Engineer: The target is a DUF5625 domain-containing protein from Morganellaceae: MKVLQAHERFKNWRNIIIFMSCTLLMACSKYIDIYKPIDVSKSGQSVKFDFEISKEGNYQFALLFDTGDDYDEMKRRFKLFGSIYESGVKSPVSLRLVRNGQIFFDEKINAGGYGWGRAFYYGEKFINTAAREIKTLELPPGGYSAVITTLEDVPAFNGIESFVEFTYYDPKI

The starting antibody Fv, numbered sequentially along each chain, is: VH: EVQLQQSGAELVKPGASVKLSCTASGFTSTSYSIHWVKQRPEKGLEWIGRIYPSSGSTKYDPKFQDKATITADTSSNTAYLQLSSLTSEDTAVYYCAGTYYSVLHYWGQGTTLTVSS VL: DIQMTQSPASLSASVGETVTITCRASGNIGIDLAWYQQKQGKSPQLLVYNAFFLADGVPSRFSGSGSGTQYSLKINSLQPEDFGSYYCQHDYETPVTFGGGTKLEIK

Co-folded model of the target and the binder:
């Protein structure tokens, strides 16, 4: 193993060790749950992250939009996000996956609509979000590099904290 | 017009098993889930678990993990709730519910299960 | 597991009154809360999702509020068709759990 690969794999290995700590637990289905901030209001904004898949299955990329905690602001924001009855403002992105050094997926996606509520901790901050799907994919085992890039300015989203979420697809509801 | 049609009332003896059904129609997406909810008159609503028929993926409340098995048959658009080792505690109305954008928007009419010796 | 403590267990009120039903979560669930109405002998029906937003067809006299661990369903100008049982439900994590219910009786 090359020294440089060992060092980078040590960072990934620590995250994978947390994920793989279930070897003593056996029945545990641990998966990567990655959140990356992104400004969807401006074109050309990118997030990139690497991950390894050991268990083939369905995995989902989603956009999460902070709802705020003020009721009038929430009402305004949900007009932008959409609701279960109405479409919202689209968030055009590209998603590129490289698996084992080769392009696995490379598409432009016009992410839109409201899919579900998603509350989570980001660091110590508890965040309520409205989520929408970017893409759900069946991913075979391998090493992956993902890049998500915004394709257009969407000024309506100015000042709204947003995230790309990548998780094993196993929705609560 | 999404509809969830449940199987008819059941009268069974303690120790037996029963399989309740919930047939879905009118869904335009295959990405819906079917949930099962127990209601005893004095206990209110209890969530049992849910299945995504497209993948067969299930989740359960731990209280029901050893009591209930949820399955689906995509060819008939039918979800099932199997209850084993029945006792009087299992006497209840059982509802199925279907999601619309991750919200339990659609409900079946309920199936009454009576466990009596 | 998140537990939902709903109160009151029963409530009597007259047509035209305003009533409030409350739910408390044992941990922070944000806005991941729904309210359901169940009329006698019928299936539950969705009233409110994401703590605040009315399901389609629900009259505007209903409103949801709250976040974190404390939530309320308010019914202004109570009508005869509003009697029945009301349940809160969280969907923050599995297991999904319901509150114990509130039986609303019209005087």

How does it sit?

Analyst: All structures and outcomes here are computed predictions, not measurements. Heavy-chain CDR-H2 holds the target's tail, Asp170 to Ile173, with Arg50 and Lys59 forming salt bridges to Asp170. CDR-H3 covers target Ile84, Tyr85, Tyr114 and Trp116. Light-chain CDR-L2 rests against the helical Tyr71, Met74 and Phe78, while CDR-L1 and CDR-L3 reach the strands around Ala119 and Phe126. This design is our initial reference.

Engineer: What does heavy-chain Tyr101Thr with light-chain Asp32Phe/Tyr92Glu do?

Analyst: It is predicted to be strongly deleterious. Tyr101 in CDR-H3 lies against target Ile84 and Tyr114, and Tyr92 in CDR-L3 against Ala119 and Phe126. Losing both rings may remove too much packing, but the variant has no reliable pose to check.

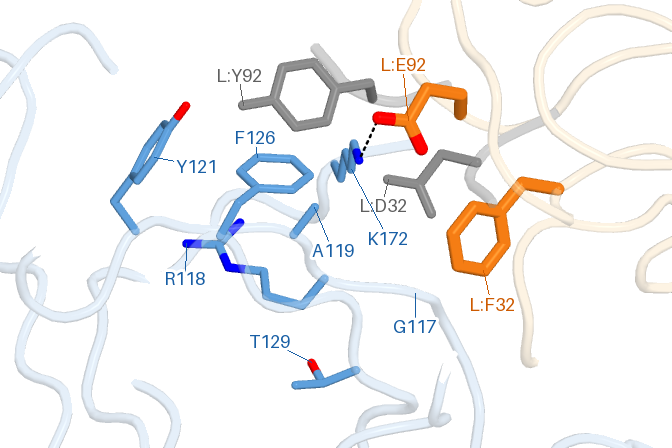
Light-chain Tyr92Glu/Asp32Phe near target Ala119, Phe126 and Lys172, with old side chains gray, new ones orange and target residues blue. Dashes in these pictures mark polar contacts in a single prediction; the text counts only contacts that most of the models share.

Engineer: And light-chain Asp32Glu alone?

Analyst: This replacement is predicted to be beneficial and becomes the reference. Asp32 in CDR-L1 only grazes target Gly117 to Ala119. Glutamate packs against Gly117 and Arg118, hydrogen-bonds to the Ala119 backbone and forms a salt bridge with Lys172. One extra methylene apparently brings the same charge within reach of its partners.

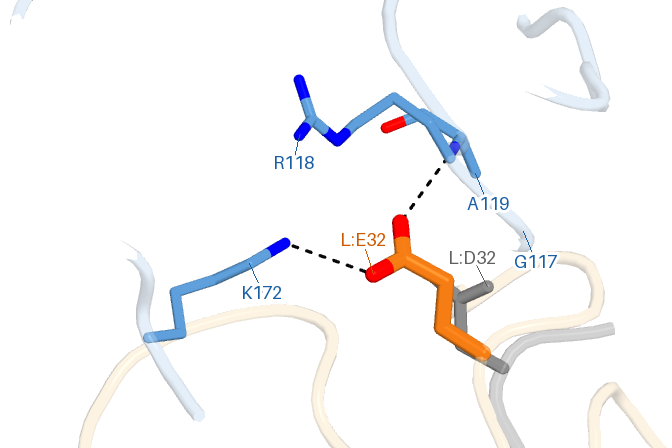
Light-chain Asp32Glu beside target Gly117, Arg118, Ala119 and Lys172.

Engineer: How about heavy-chain Ser57Tyr with light-chain Glu32Leu?

Analyst: The pair is predicted to be deleterious. Leucine keeps the packing but can make neither of glutamate's polar bonds. In CDR-H2, Tyr57 gives up serine's hydrogen bond to target Asp170 for contacts with target Asn58 and Tyr169, and heavy-chain Arg50 loses its salt bridge. Either replacement could be responsible.

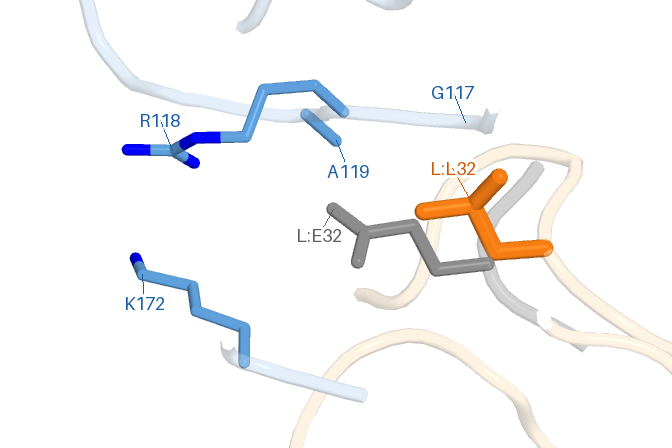
Light-chain Glu32Leu beside target Arg118, Ala119 and Lys172.

Engineer: What about heavy-chain Tyr101Ser/Ser102Gly with light-chain Gly30Tyr?

Analyst: A strongly deleterious effect is predicted. Ser102 and Gly30 have only marginal contacts in the reference, whereas Tyr101 covers two hydrophobic target residues. Shrinking it is a plausible cause, though no dependable pose emerges to explain the result.

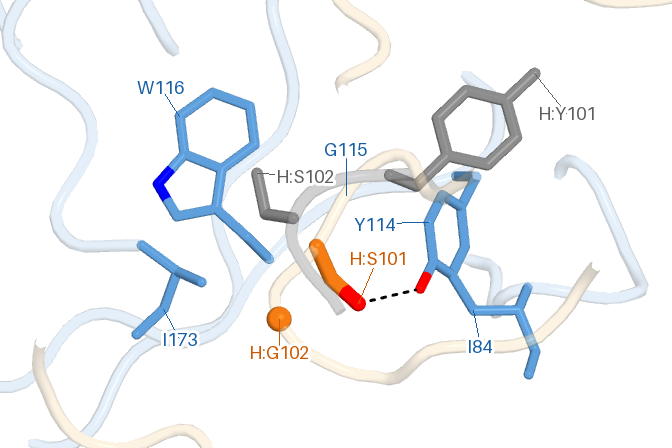
Heavy-chain Tyr101Ser/Ser102Gly near target Ile84, Tyr114 and Ile173.

Engineer: Take heavy-chain His35Arg with light-chain Glu32Tyr/Phe52Val.

Analyst: Together they are predicted to be strongly deleterious. Tyr32 reaches the target's Thr129 backbone but forfeits the Ala119 and Lys172 bonds. Val52 in CDR-L2 still touches target Tyr71 but, being smaller, misses Met74. Arg35 in CDR-H1 adds a hydrogen bond to the Ile173 backbone, yet heavy-chain Arg50 loses its bridge to Asp170.

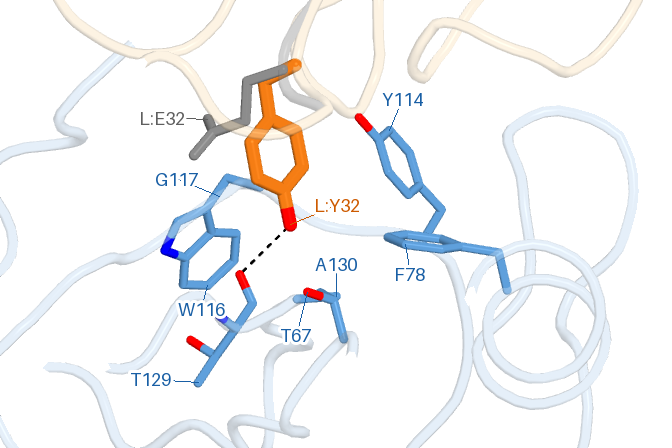
Light-chain Glu32Tyr near target Gly117 and Thr129, with the old binder laid onto the new pose.

Engineer: What happens with heavy-chain Tyr101Trp and light-chain Tyr49Leu?

Analyst: This step is predicted to be strongly deleterious. Tryptophan retains tyrosine's contacts and adds target Gly115, but framework Leu49 keeps only Ile84, dropping Tyr85. Three heavy-chain residues also lose interactions with target Asp170. The bulkier ring may disturb the fit, or the lost light-chain aromatic may matter more.

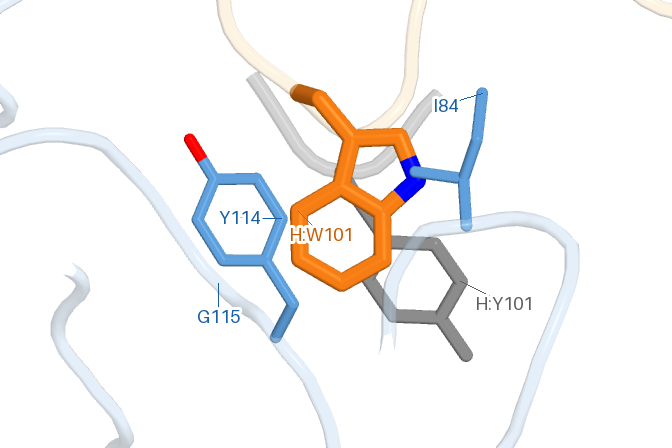
Heavy-chain Tyr101Trp against target Ile84, Tyr114 and Gly115.

Engineer: And heavy-chain Ser33Tyr/Arg50Lys with light-chain Glu32Tyr?

Analyst: These are predicted to be strongly deleterious. The pose shifts: Tyr33 in CDR-H1 and Lys50 both meet target Gly115, and arginine's bonds to Asp170 and Pro171 disappear. Tyr32 again lacks the Lys172 salt bridge. New hydrogen bonds to target Lys90 and Glu133 apparently cannot make up for releasing the tail.

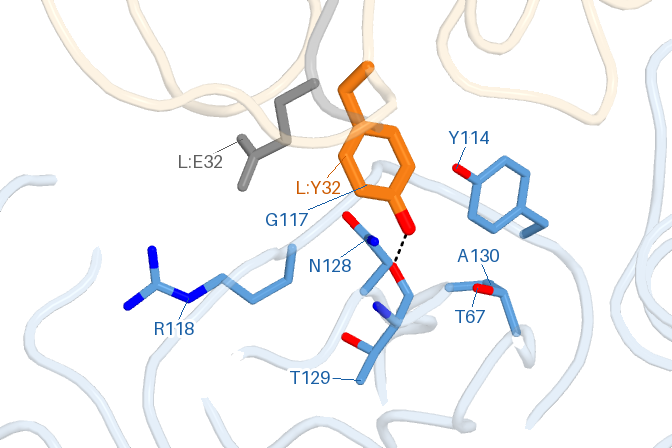
Light-chain Glu32Tyr near target Gly117, Arg118 and Thr129.

Engineer: How does light-chain Ile31Phe/Glu32Asn/Phe53Leu fare?

Analyst: It is predicted to be deleterious. Short, uncharged Asn32 hardly reaches the strand that glutamate grips. Leu53 in CDR-L2 keeps target Phe78 but loses Lys75. Phe31 in CDR-L1 gains Met74 while losing isoleucine's contacts with Phe78 and Gly117 and its backbone hydrogen bond to Asn128. Their individual effects cannot be separated here.

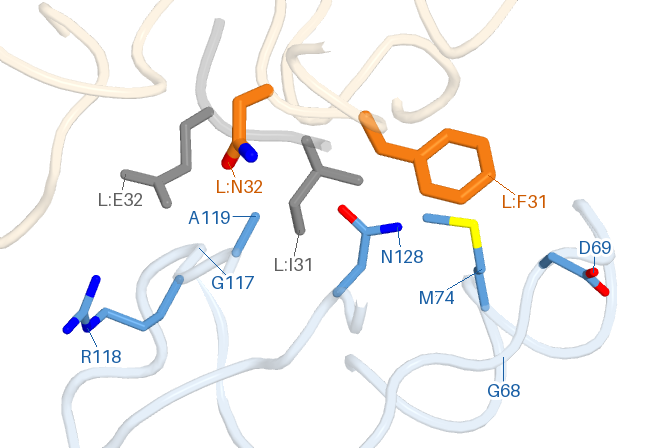
Light-chain Ile31Phe/Glu32Asn among target Met74, Gly117, Ala119 and Asn128.

Engineer: What of heavy-chain Tyr101Met/Leu104Phe?

Analyst: The combination is predicted to be strongly deleterious. Met101 still covers target Ile84 and Tyr114 and adds Gly115, while Phe104 in CDR-H3 touches Ile173 as leucine does. Heavy-chain Lys59 loses some packing against the tail, but the contacts do not explain so large a decline.

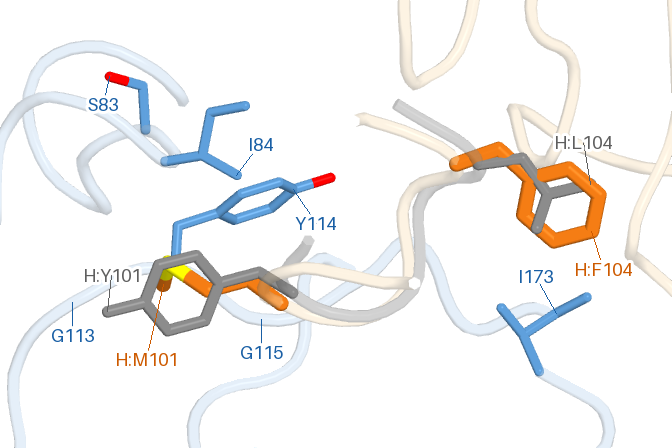
Heavy-chain Tyr101Met/Leu104Phe near target Ile84, Tyr114 and Ile173.

Engineer: Consider heavy-chain Ser33Glu with light-chain Phe52Tyr.

Analyst: Here the replacements are predicted to be strongly deleterious. Tyr52 on the light chain keeps phenylalanine's contacts with target Tyr71 and Met74. Glu33 presses against Pro171 and Ile173, which serine scarcely approaches, and heavy-chain Tyr52 loses its hydrogen bond to Ile173. A charge beside nonpolar side chains may be costly, though the added hydroxyl could contribute.

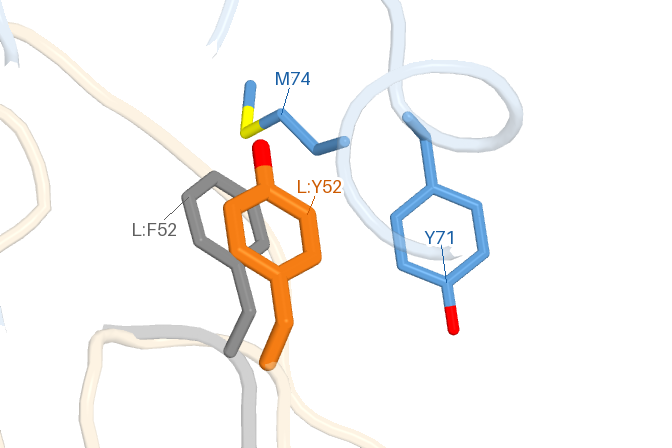
Light-chain Phe52Tyr against target Tyr71 and Met74.

Engineer: What does light-chain Tyr92Val do by itself?

Analyst: It is predicted to be deleterious. The backbone hydrogen bond to target Lys172 survives, but packing against Ala119 and Phe126 vanishes. Valine is hydrophobic, so the position seems to need the ring's reach as well.

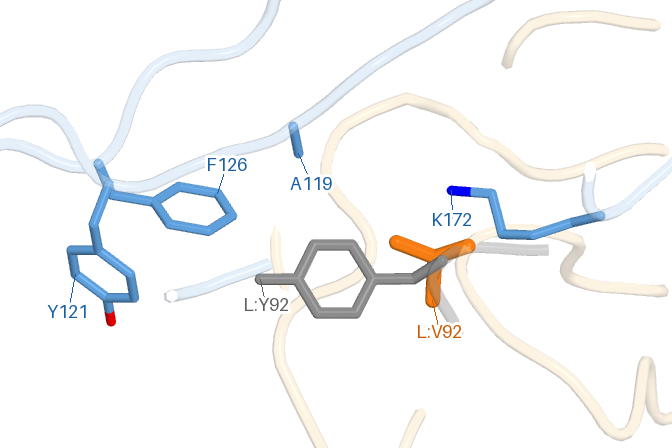
Light-chain Tyr92Val near target Ala119, Phe126 and Lys172.

Engineer: How about heavy-chain Tyr100Arg/Leu104Arg with light-chain Ile29Leu?

Analyst: A deleterious effect is predicted. In CDR-H3, Tyr100 packs against target Ile84 and Tyr85, and Leu104 against Ile173, whereas the arginines only brush the isoleucines. Position 29 is peripheral with either residue. Charged side chains probably suit these hydrophobic patches poorly.

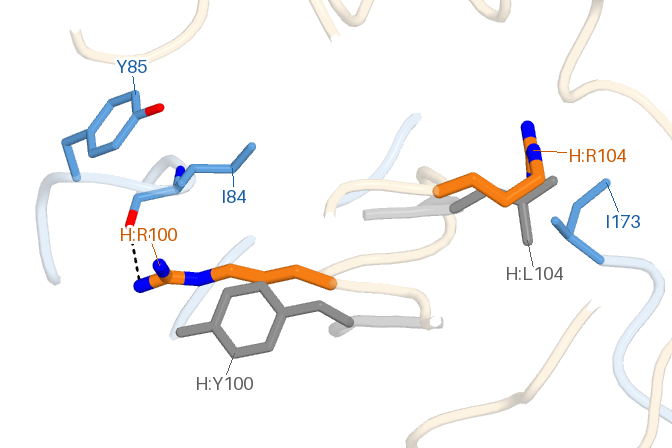
Heavy-chain Tyr100Arg/Leu104Arg near target Ile84, Tyr85 and Ile173.

Engineer: And light-chain Ile31Phe/Asp91Thr?

Analyst: This pair is predicted to be beneficial, so it becomes the reference. Phe31 keeps isoleucine's contacts and adds target Thr67, Met74 and Arg118, filling the space between helix and strands. Thr91 in CDR-L3 loses a backbone hydrogen bond to Lys172 but stays against Ile173, where removing a charge may help. Neither is isolated, and Phe31 sits differently alongside Asn32 and Leu53, so its fit probably depends on its neighbors.

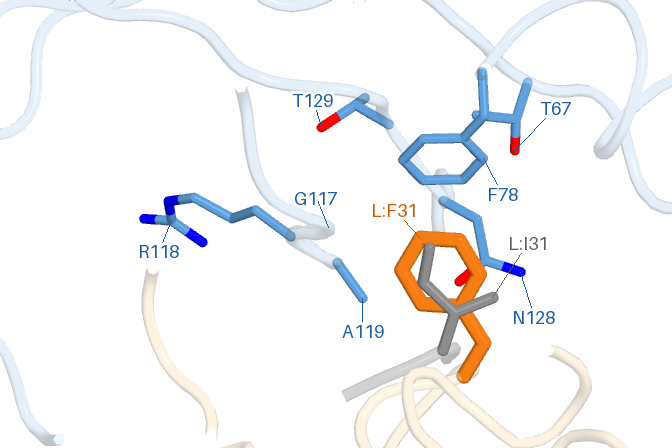
Light-chain Ile31Phe among target Thr67, Phe78, Arg118 and Asn128.

Engineer: What about heavy-chain Tyr100Phe/Ser102Gln/Leu104Ile?

Analyst: These replacements are predicted to be beneficial and are carried forward. Gln102 packs against target Trp116, Pro171 and Ile173, where serine makes only glancing contact. Phe100 keeps Ile84 but loses Tyr85, and Ile104 no longer holds Ile173, which light-chain Val96 now touches. Glutamine's longer reach is a plausible source of the gain, though all three change together.

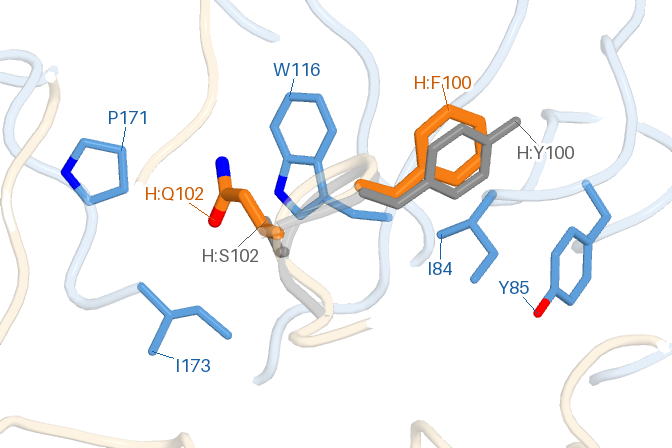
Heavy-chain Ser102Gln/Tyr100Phe near target Ile84, Trp116, Pro171 and Ile173.

Engineer: Which design is best overall?

Analyst: The one combining heavy-chain Tyr100Phe/Ser102Gln/Leu104Ile with light-chain Ile31Phe/Asp32Glu/Asp91Thr. It is predicted to be far better than the start, with a confidently modelled interface: VH: EVQLQQSGAELVKPGASVKLSCTASGFTSTSYSIHWVKQRPEKGLEWIGRIYPSSGSTKYDPKFQDKATITADTSSNTAYLQLSSLTSEDTAVYYCAGTFYQVIHYWGQGTTLTVSS VL: DIQMTQSPASLSASVGETVTITCRASGNIGFELAWYQQKQGKSPQLLVYNAFFLADGVPSRFSGSGSGTQYSLKINSLQPEDFGSYYCQHTYETPVTFGGGTKLEIK

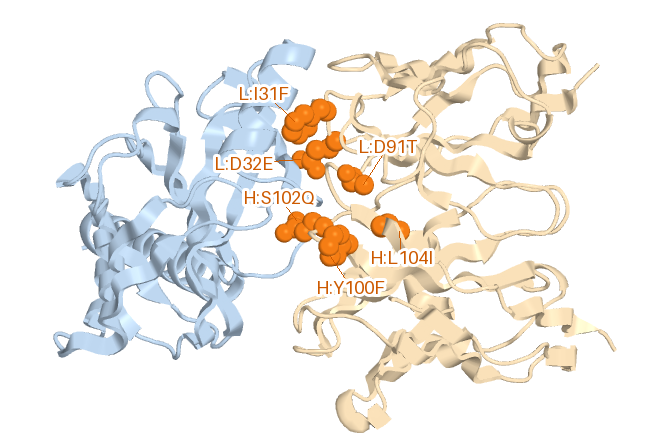
The whole final complex, with the target pale blue, the binder pale orange and side chains differing from the start as orange spheres.

Engineer: What does this target want from a binder?

Analyst: The predictions favor a firm hold on its tail. Heavy-chain Arg50, Ser57 and Lys59 supply positive charges and hydrogen bonding for target Asp170, while uncharged side chains, including heavy-chain Tyr52 and Gln102, surround Pro171 and Ile173. Light-chain position 32 favors glutamate, long and acidic enough to link the Ala119 backbone with Lys172.

Elsewhere they favor aromatic packing: light-chain Tyr92 against target Phe126, light-chain Phe31, Phe52 and Phe53 along the helix, and light-chain Tyr49 with heavy-chain Phe100 and Tyr101 around Ile84. The clearest evidence concerns light-chain positions 32 and 92, each changed alone.

They disfavor shrinking light-chain Tyr92 and, on the weaker evidence of combined replacements, removing the charge at light-chain 32, replacing heavy-chain Tyr101, adding charges beside target Ile84 or Ile173, or disturbing the bonds to Asp170.